The target is a YqgQ family protein from Bacillaceae.

Target sequence: MKKTVFEVQQLLKRFGMFVYTGNRLGDLELMEEELHELYDMKMIDQDLYLEARMILKAEMTKERDKYESNN

Starting nanobody, numbered sequentially like the target: EVQLVESGGGLVQPGGSLRLSCAASGRTFSDYAVGWFRQAPGKGRELVASIGSGSGGTYYPDSVEGRFTISRDNAKRMVYLQMNSLRAEDTAVYYCAAIGPSFSRSDFLYWGQGTQVTVSS

The two are predicted to dock like this:
């Protein structure tokens, strides 16, 4: 899987999941929750699950650092 | 719980090479995905390499593709970052971070203390 948030969104859409609330950090957190549900239900394997989670965590880190830097 | 300790940072000339090491503790290290992040002064942390837990692949952003290589040795509980063709913009504190399969709100990336890499003539 390519390592972008878009690719994680595409993965979730394949299982009928779509996350958009208009809050970037909140959307990333919801995507991570949806990924965990898929993993817990055995719909994706551990490698795919952890790869996707790393993508989301990296983006969350960037978002959090951006807000801290701007204040 | 996983603890991470980075080492191998230092001062190197442009065009040089450096290998960073990340020593991990914990019983199920092979179940964790690991990434290398860097943070330059006044900037946010950015992912520069990641490696999956089992047969998972590697990832590099365009800024380091072809110059950096991540690898792991699960028997030794080590993750390595080989950095070649170093540039001044690679100057940063480098952190390794890990994420495991369990999920909770307290299950964030585990971070090491960081190791300084300085690329300067």
């Amino acid at each position: 899987m390519k390592k972008t948030v878009f690719e994680v969104q595409q993965l979730l859409k394949r299982f009928g999941m779509f996350v958009y609330t208009g809050n970037r950090l909140g959307d990333l957190e919801l995507m991570e929750e949806e990924l965990h549900e898929l993993y817990d239900m055995k719909m994706i394997d551990q490698d795919l699950y952890l790869e996707a989670r790393m993508i989301l965590k990296a983006e969350m880190t960037k978002e959090r650092d951006k807000y801290e830097s701007n204040n | 719980e996983v603890q991470l300790v980075e080492s191998g940072g230092g001062l190197v000339q442009p065009g040089g090479s450096l290998r960073l090491s990340c020593a991990a503790s914990g019983r199920t290290f092979s179940d964790y995905a690991v990434g290398w992040f860097r943070q330059a002064p006044g900037k946010g942390r950015e992912l520069v390499a990641s490696i999956g837990s089992g047969s998972g692949g590697t990832y590099y952003p365009d800024s380091v593709e072809g110059r950096f290589t991540i690898s792991r040795d699960n028997a030794k509980r080590m993750v390595y970052l080989q950095m070649n063709s170093l540039r001044a913009e690679d100057t940063a504190v480098y952190y390794c971070a890990a994420i495991g399969p369990s999920f909770s709100r307290s299950d964030f990336l585990y971070w090491g203390q960081g190791t300084q890499v300085t690329v300067s003539s």

All structures and outcomes here are computed, and no experiment supports what is said about binding.

## Trial 1: Position 59

The binder receives asparagine in place of Tyr59, a CDR2 residue that rests against the target's Lys3. The result is a predicted gain, and this variant becomes the template, the design on which further replacements are made. Asn59 keeps that contact and adds a hydrogen bond to the backbone of Lys3. A short amide probably suits the exposed main chain of this loop better than a long aromatic side chain.

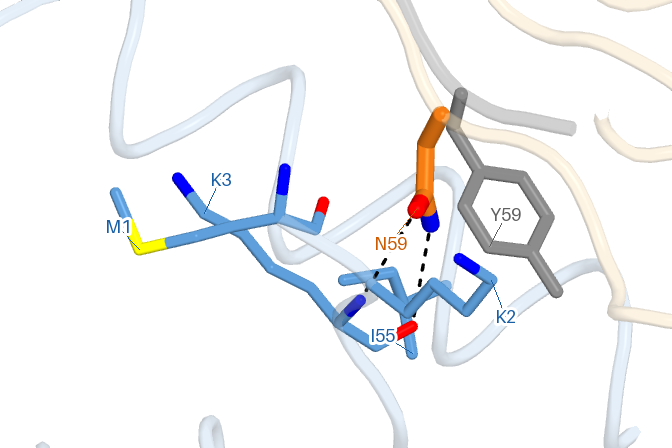
Asparagine (orange) in place of Tyr59 (gray), with the target's Met1, Lys2, Lys3 and Ile55 in blue. Each close-up shows one of several predicted models, with close polar atoms joined by dashes; the text goes by what most predictions agree on, which may be fewer bonds.

## Trial 2: Positions 50, 55, 99 and 103

CDR2 takes tyrosine in place of Ser50, which grazes the target's Met54, and histidine in place of Ser55, whose backbone bonds to the target's Asp47. CDR3 takes aspartate in place of Ile99, which lies against the target's Arg53 and Lys57, and glutamine in place of Phe103, which covers its Glu32, Glu33, His36 and Arg53.

The predicted loss is large. No reliable binding arrangement emerges, so the new contacts are unknown. Removing two hydrophobic side chains while enlarging two serines may disrupt the fit in several places.

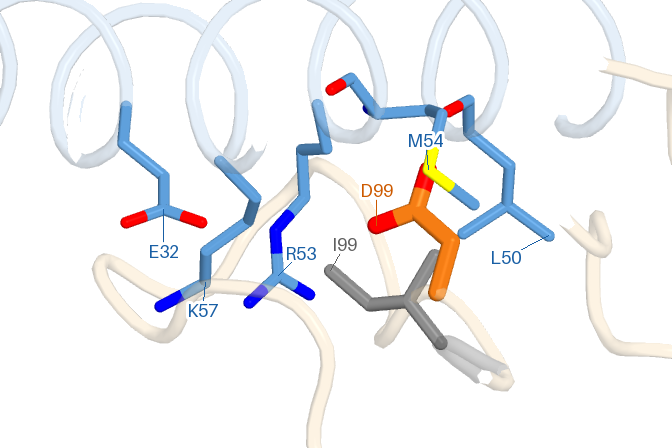
Aspartate in place of Ile99, with the variant laid onto the earlier pose near the target's Leu50, Arg53, Met54 and Lys57.

## Trial 3: Position 33

CDR1 receives proline in place of Ala33, which touches the target's Leu50. The variant comes out behind in the prediction. Pro33 still meets Leu50 and the binder's Ile99 gains the target's Met54, but Phe103 loses the target's His36. Proline's constrained backbone may shift the neighboring loops.

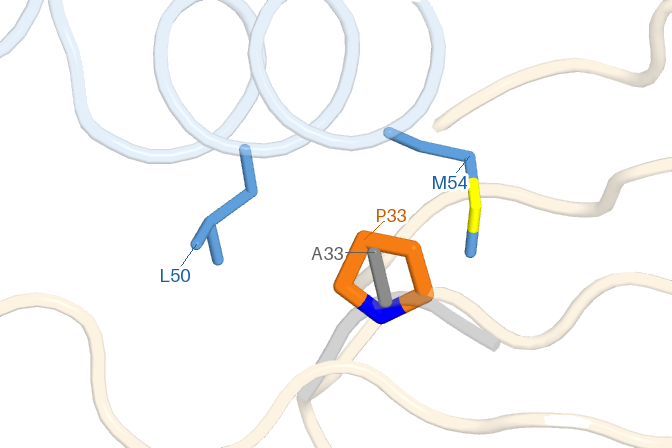
Proline in place of Ala33, beside the target's Leu50 and Met54.

## Trial 4: Position 102

With threonine in place of Ser102, CDR3 gains a branched side chain where its backbone hydrogen-bonds to the target's Arg53. The prediction hardly moves, and the template stays. Thr102 only brushes Arg53, which suggests that this particular bond contributes little.

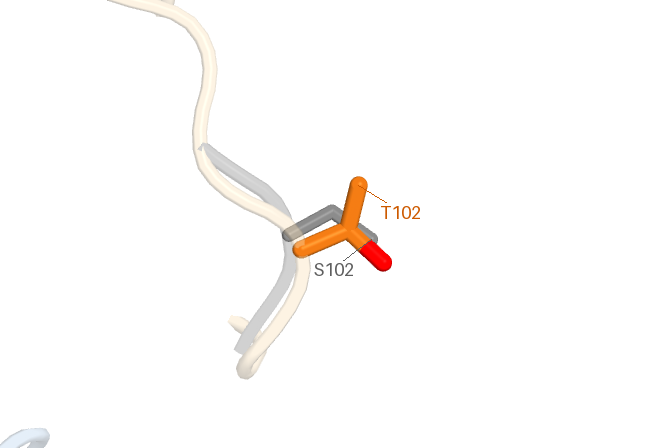
Threonine in place of Ser102, with no target residue near enough to be drawn.

## Trial 5: Positions 54 and 102

The binder takes arginine in place of Gly54 and asparagine in place of Ser102, whose backbones bond to the target's Asp47 and Arg53, respectively. The variant is predicted to be level with the template and is set aside. Both bonds disappear, leaving Arg54 at the fringe of the target's Gln46 and Asp47, and Asn102 at that of Arg53. A new hydrogen bond from the binder's Ser55 to Asp47 may compensate.

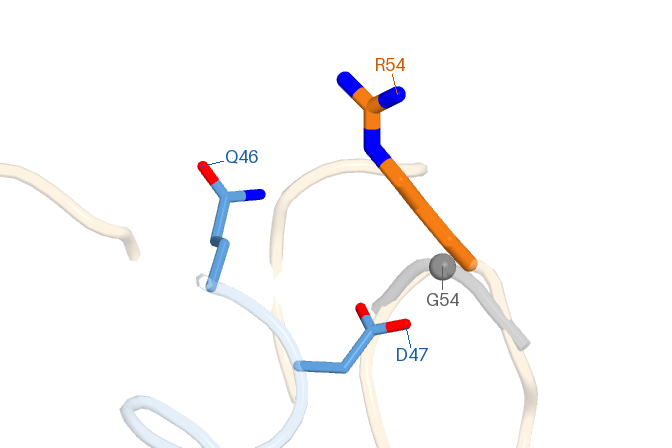
Arginine in place of Gly54, near the target's Gln46 and Asp47.

## Trial 6: Positions 52 and 100

Two glycines change: serine in place of Gly52, a CDR2 residue with no lasting target contact, and proline in place of Gly100, whose backbone in CDR3 bonds to the target's Arg53. The pair is predicted to stabilize the complex and is carried forward.

Ser52 nestles against the target's Asp47 and Glu51 and hydrogen-bonds to their backbones, while Pro100 preserves the Arg53 bond. The binder's Ser53 also gains a bond to the target's Gln46, and Ile99 reaches its Met54. A small hydroxyl seems well suited to this close approach to the helix, although the trial cannot separate the two replacements.

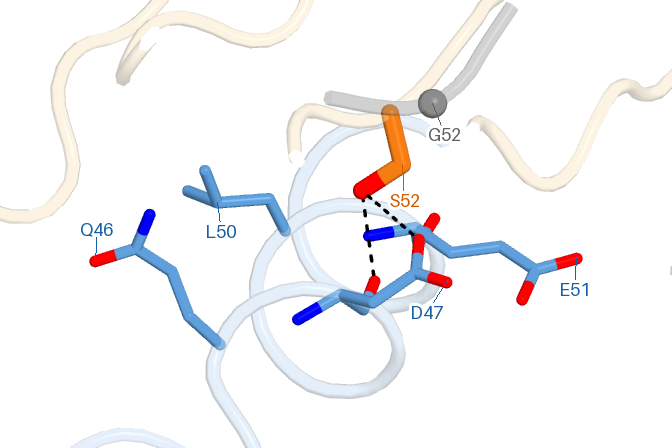
Serine in place of Gly52, among the target's Gln46, Asp47, Leu50 and Glu51.

## Trial 7: Positions 99 and 100

CDR3 receives valine in place of Ile99, which contacts the target's Leu50, Arg53, Met54 and Lys57, and tryptophan in place of Pro100, which holds the backbone bond to Arg53. This variant falls far behind in the prediction. The nanobody docks differently, with Val99 against the target's Phe15 and Met43 and Trp100 finding no consistent partner. The original arrangement may lack room for an indole, or may need isoleucine's reach.

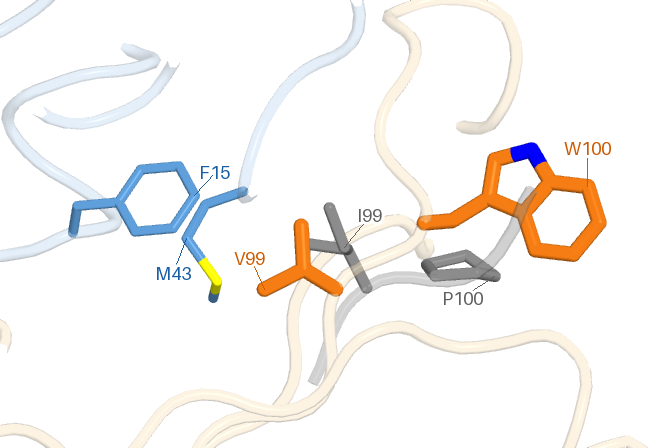
Valine in place of Ile99 and tryptophan in place of Pro100, with the old binder laid onto the new pose and the target's Phe15 and Met43 drawn.

## Trial 8: Positions 103 and 105

CDR3 takes proline in place of Phe103, which covers the target's Glu32, Glu33 and His36, and glutamate in place of Arg105, which forms a salt bridge with Glu33. The predicted outcome is essentially unchanged, so neither is kept.

Pro103 retains only His36, and Glu105 skims the target's Arg53 and Lys57. The binder's Ser52 and Pro101 lose some packing, while its Gly54 and Glu65 gain hydrogen bonds to the target's Asp47 and Met1, respectively. Either these offset the losses or the patch around Glu33 matters little.

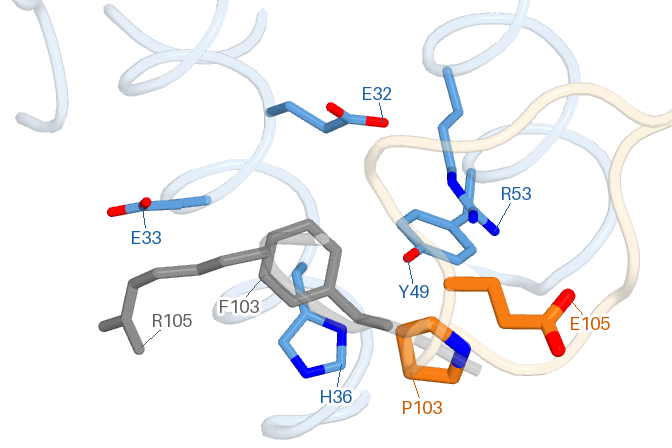
Proline in place of Phe103 and glutamate in place of Arg105, near the target's Glu32, Glu33, His36 and Arg53.

## Trial 9: Positions 97 and 108

The CDR3 replacements are serine in place of Ala97 and threonine in place of Phe108, residues that just reach the target's Met54 and Lys57, respectively. There is no appreciable predicted gain or loss, and the template is retained. Both contacts remain marginal, so these positions probably lie too far from the target for the added hydroxyls to matter.

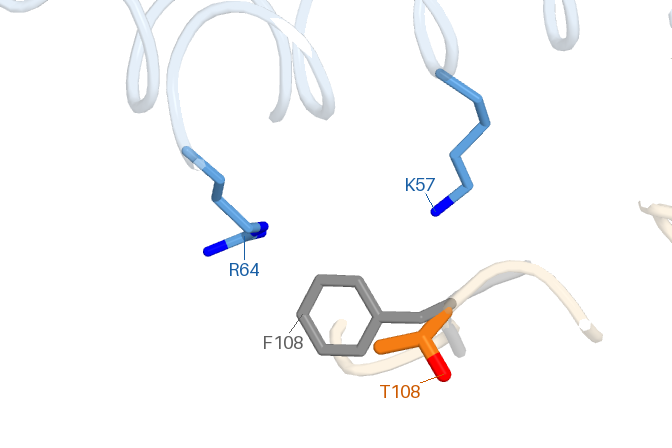
Threonine in place of Phe108, near the target's Lys57 and Arg64.

## Trial 10: Positions 99, 102, 107 and 109

CDR3 receives aspartate in place of Ile99, methionine in place of Ser102, glutamine in place of Asp107 and glutamate in place of Leu109. Ile99 and Leu109 both lie against the target's Met54 and Lys57, and Ile99 also meets its Leu50 and Arg53. Ser102 bonds to Arg53 through its backbone, while Asp107 has a salt bridge to Arg53 and a backbone bond to Lys57.

The set is predicted to destabilize the complex severely. Asp99 forms salt bridges with Arg53 and Lys57, and Met102 keeps the backbone bond, but Gln107 loses both polar links and Glu109 disengages. The binder's Ala33 and Phe37 also lose packing. Charge pairing probably cannot repay the loss of hydrophobic cover around Leu50 and Met54, though no single replacement can be blamed.

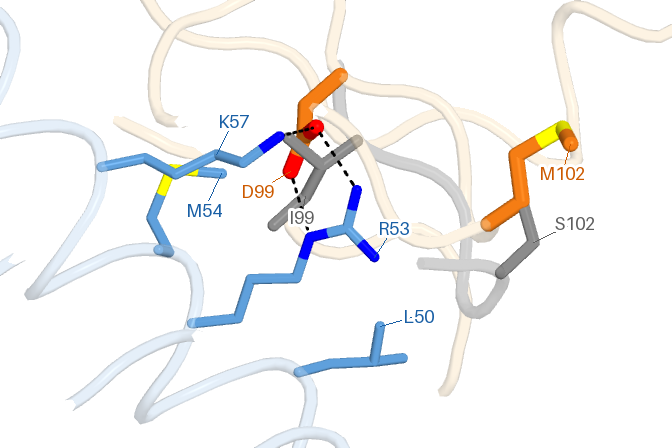
Aspartate in place of Ile99 and methionine in place of Ser102, with the target's Leu50, Arg53, Met54 and Lys57.

## Trial 11: Position 100

Glycine in place of Pro100 restores the starting residue where the binder's backbone bonds to the target's Arg53. The variant comes out ahead in the prediction and becomes the template. The bond persists and Ile99 loses the target's Met54, so the contacts do not explain the gain. Ser52 is now the only difference from the design of trial 1, which assigns the improvement in trial 6 to the serine.

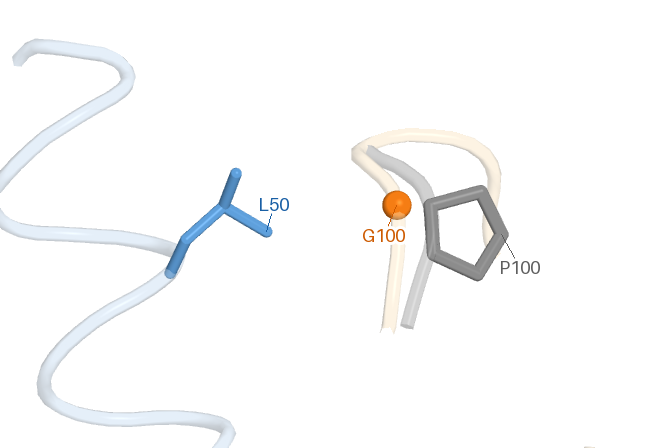
Glycine in place of Pro100, near the target's Leu50.

## Trial 12: Positions 34, 53, 102 and 105

The binder takes tyrosine in place of Val34, a CDR1 residue that grazes the target's Met54, and leucine in place of Ser53, which hydrogen-bonds to the target's Asp47. It also takes alanine in place of Ser102, whose backbone bonds to the target's Arg53, and serine in place of Arg105, the salt-bridge partner of the target's Glu33.

A predicted gain follows, and all four enter the template. Leu53 spreads over the target's Gln46, Asp47 and Leu50 and bonds to Asp47 through its backbone. Tyr34 stays peripheral, Ala102 keeps the backbone bond, and Ser105 has no stable contact. The salt bridge from the binder's Asp107 to Arg53 also goes. Leucine's added packing plausibly outweighs the lost charge pairs, but it is not tested alone.

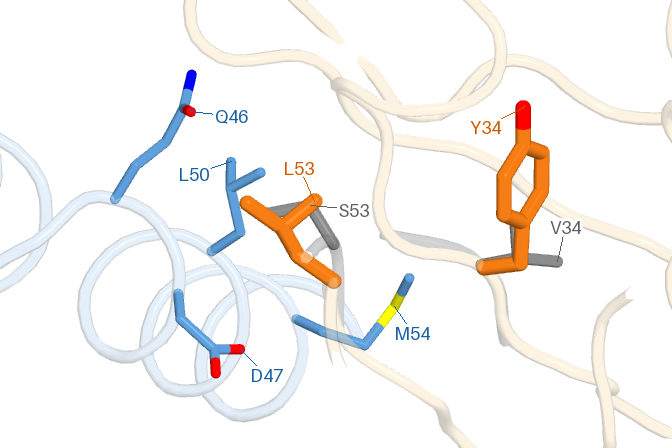
Leucine in place of Ser53 and tyrosine in place of Val34, with the target's Gln46, Asp47, Leu50 and Met54.

## Trial 13: Position 109

Glycine in place of Leu109 removes a CDR3 side chain that rests on the target's Met54 and Lys57. The change is predicted to destabilize the complex. Gly109 makes no lasting contact, and the binder's Trp111 loses the target's Thr61. Leucine appears both to cover a nonpolar patch and to help seat the adjoining framework.

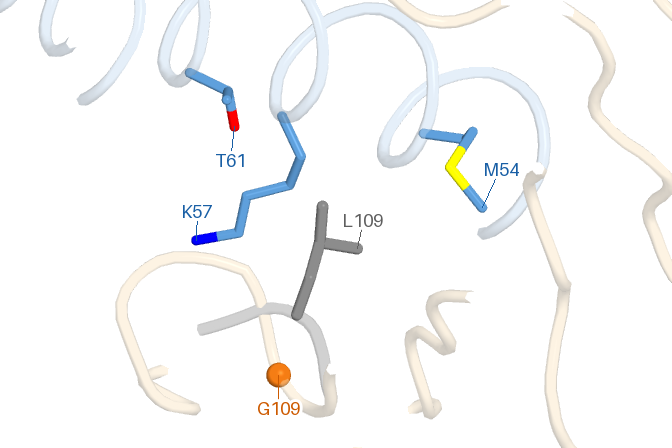
Glycine in place of Leu109, beside the target's Met54, Lys57 and Thr61.

## Trial 14: Positions 52 and 103

The binder receives phenylalanine in place of Ser52, which hydrogen-bonds to the target's Asp47 and touches its Glu51, and tyrosine in place of Phe103, which covers the target's Glu32, Glu33, His36 and Arg53. The prediction shows a heavy loss. Phe52 keeps the Glu51 contact but loses the bonds to Asp47, whereas Tyr103 retains all its partners except Arg53. The missing serine hydroxyl is the likelier cause.

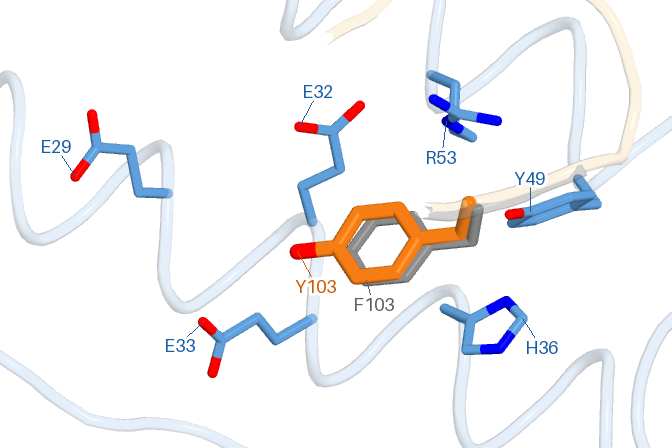
Tyrosine in place of Phe103, with the target's Glu32, Glu33, His36 and Arg53.

## Trial 15: Position 52

The sole replacement is leucine in place of Ser52, whose hydrogen bonds reach both the backbone and the side chain of the target's Asp47. The variant comes out far behind in the prediction. Leu52 contacts the target's Asp47, Leu50 and Glu51 but makes neither bond. The binder's Ala33 loses Leu50, and its Leu53 loses both the target's Gln46 and the backbone bond to Asp47. Extra bulk here probably pries the neighbors off the helix.

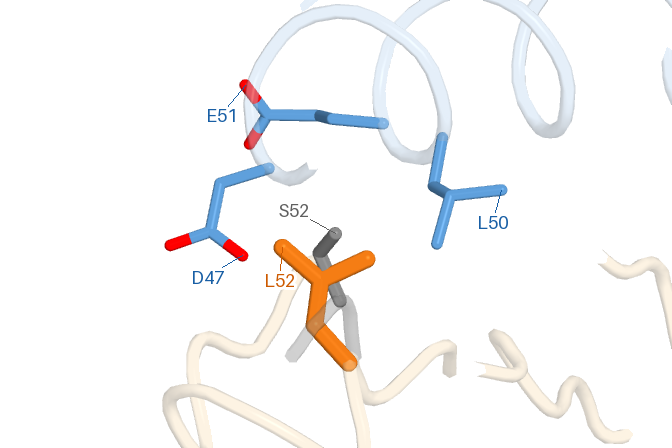
Leucine in place of Ser52, against the target's Asp47, Leu50 and Glu51.

## Trial 16: Positions 34, 52, 53 and 107

This trial combines aspartate in place of Tyr34, glutamine in place of Ser52, phenylalanine in place of Leu53 and glutamate in place of Asp107. Tyr34 grazes the target's Met54, Ser52 and Leu53 grip the region around its Asp47, and the backbone of Asp107 bonds to its Lys57.

A large predicted loss results. Gln52 hydrogen-bonds to the target's Glu51 instead of Asp47, Phe53 only skims the surface, Glu107 detaches and Asp34 remains marginal. The causes are mixed, but they suggest that polarity at position 52 is insufficient without small size.

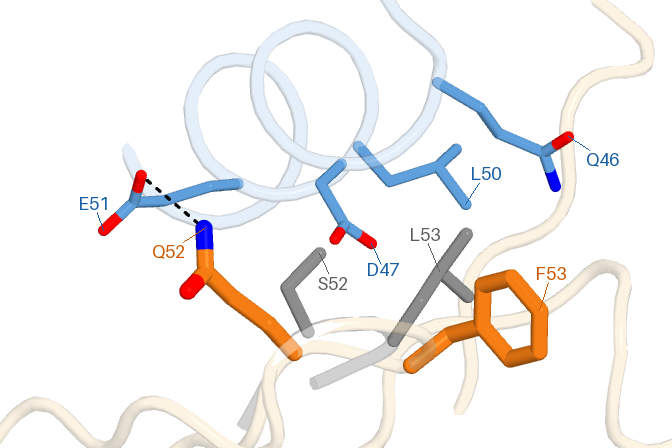
Glutamine in place of Ser52 and phenylalanine in place of Leu53, near the target's Gln46, Asp47, Leu50 and Glu51.

## Trial 17: Position 33

CDR1 takes tyrosine in place of Ala33, whose methyl group meets the target's Leu50. This is predicted to destabilize the complex strongly. Tyr33 reaches the target's Leu50, Glu51 and Met54, but the binder's Ser52 loses Glu51 and its bond to the backbone of the target's Asp47. The ring seems to win its contacts by displacing a more valuable neighbor.

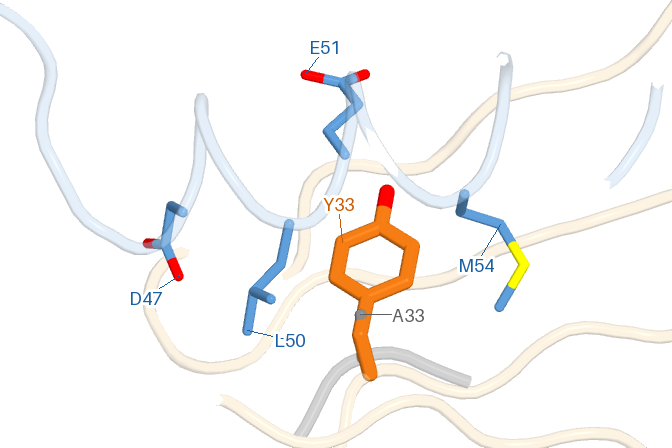
Tyrosine in place of Ala33, with the target's Asp47, Leu50, Glu51 and Met54.

## Trial 18: Positions 53 and 107

The binder receives arginine in place of Leu53, which covers the target's Gln46, Asp47 and Leu50, and leucine in place of Asp107, whose backbone bonds to the target's Lys57. The pair trails the template by a wide margin in the prediction, and the complex has no dependable modelled arrangement. Arginine may sit poorly on Leu50, or leucine may suit the basic surface near Lys57 less well than aspartate.

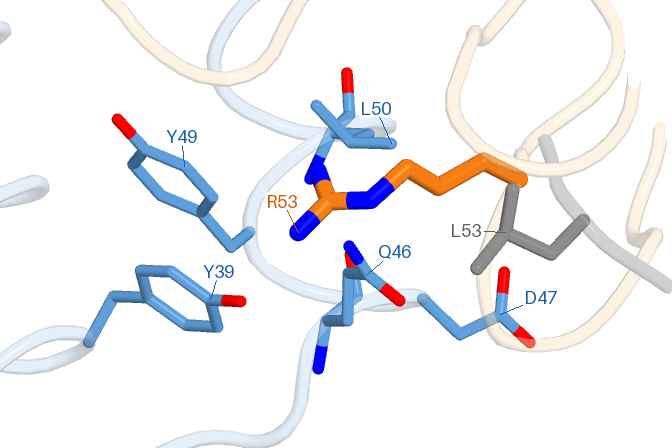
Arginine in place of Leu53, with the variant laid onto the earlier pose near the target's Gln46, Asp47 and Leu50.

## Trial 19: Positions 53, 59, 99 and 102

Three starting residues return: serine in place of Leu53, tyrosine in place of Asn59 and serine in place of Ala102. They come with valine in place of Ile99. Leu53 covers the target's Gln46, Asp47 and Leu50, Asn59 bonds to its Lys3, and Ile99 and Ala102 engage its Arg53, with Ile99 also touching Lys57.

The predicted loss is substantial. Ser53 makes only glancing contact, Tyr59 rests on the target's Lys2 and Lys3 without the hydrogen bond, and Val99 trades Lys57 for the target's Met54. Ser102 keeps the backbone bond. The salt bridge from the binder's Asp107 to Arg53 returns, but apparently cannot offset the other changes.

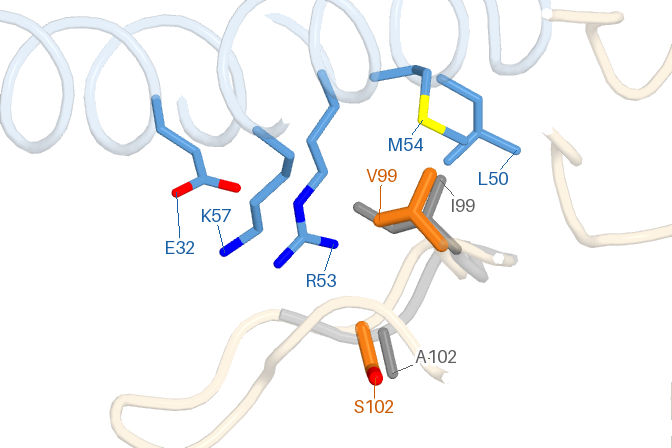
Valine in place of Ile99 and serine in place of Ala102, with the target's Leu50, Arg53, Met54 and Lys57.

## What the predictions favor

The best design is the template from trial 12. It differs from the start by Tyr34, Ser52, Leu53, Asn59, Ala102 and Ser105, and comes out far ahead of it in the prediction, with a confidently modelled interface.

Final sequence: EVQLVESGGGLVQPGGSLRLSCAASGRTFSDYAYGWFRQAPGKGRELVASISLGSGGTNYPDSVEGRFTISRDNAKRMVYLQMNSLRAEDTAVYYCAAIGPAFSSSDFLYWGQGTQVTVSS

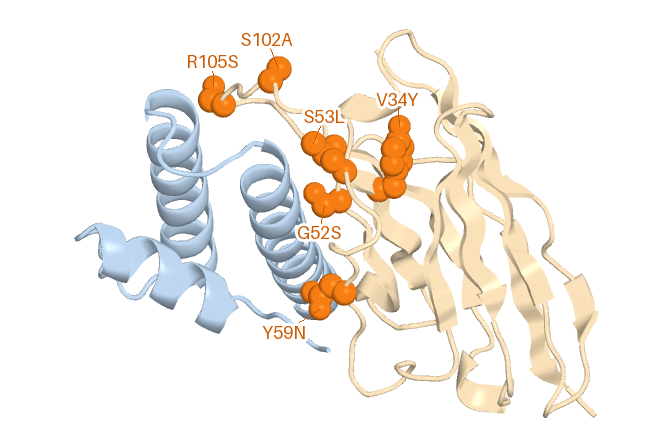
The final complex, with the target pale blue, the binder pale orange and the side chains that differ from the start as orange spheres.

The predictions favor a close fit to the target's helix around Asp47, Leu50 and Glu51. On the binder, this means a small hydrogen-bonding serine at 52 and a compact alanine at 33. Asparagine at 59 reaches the backbone of the target's Lys3, and glycine is preferred to proline at 100.

Hydrophobic side chains carry much of the remaining interface. Leu109 covers the target's Met54 and Lys57, and Ile99 lies along its Arg53 and Lys57. Leucine also appears to suit position 53, although the evidence for 53 and 99 comes only from combined replacements. The framework's Phe37, Arg45, Leu47 and Trp111 contact the target between Met54 and Asp65 but remain untested. Positions 97, 102, 105 and 108 look more tolerant.

The predictions argue against bulk at 33 or 52, proline at 33, removing the side chain at 109, and probably exchanging the hydrophobic residues at 53, 99 and 109 for charged ones. Added contacts or salt bridges bring no predicted gain when they come at the expense of the Ser52 hydrogen bonds or the hydrophobic packing.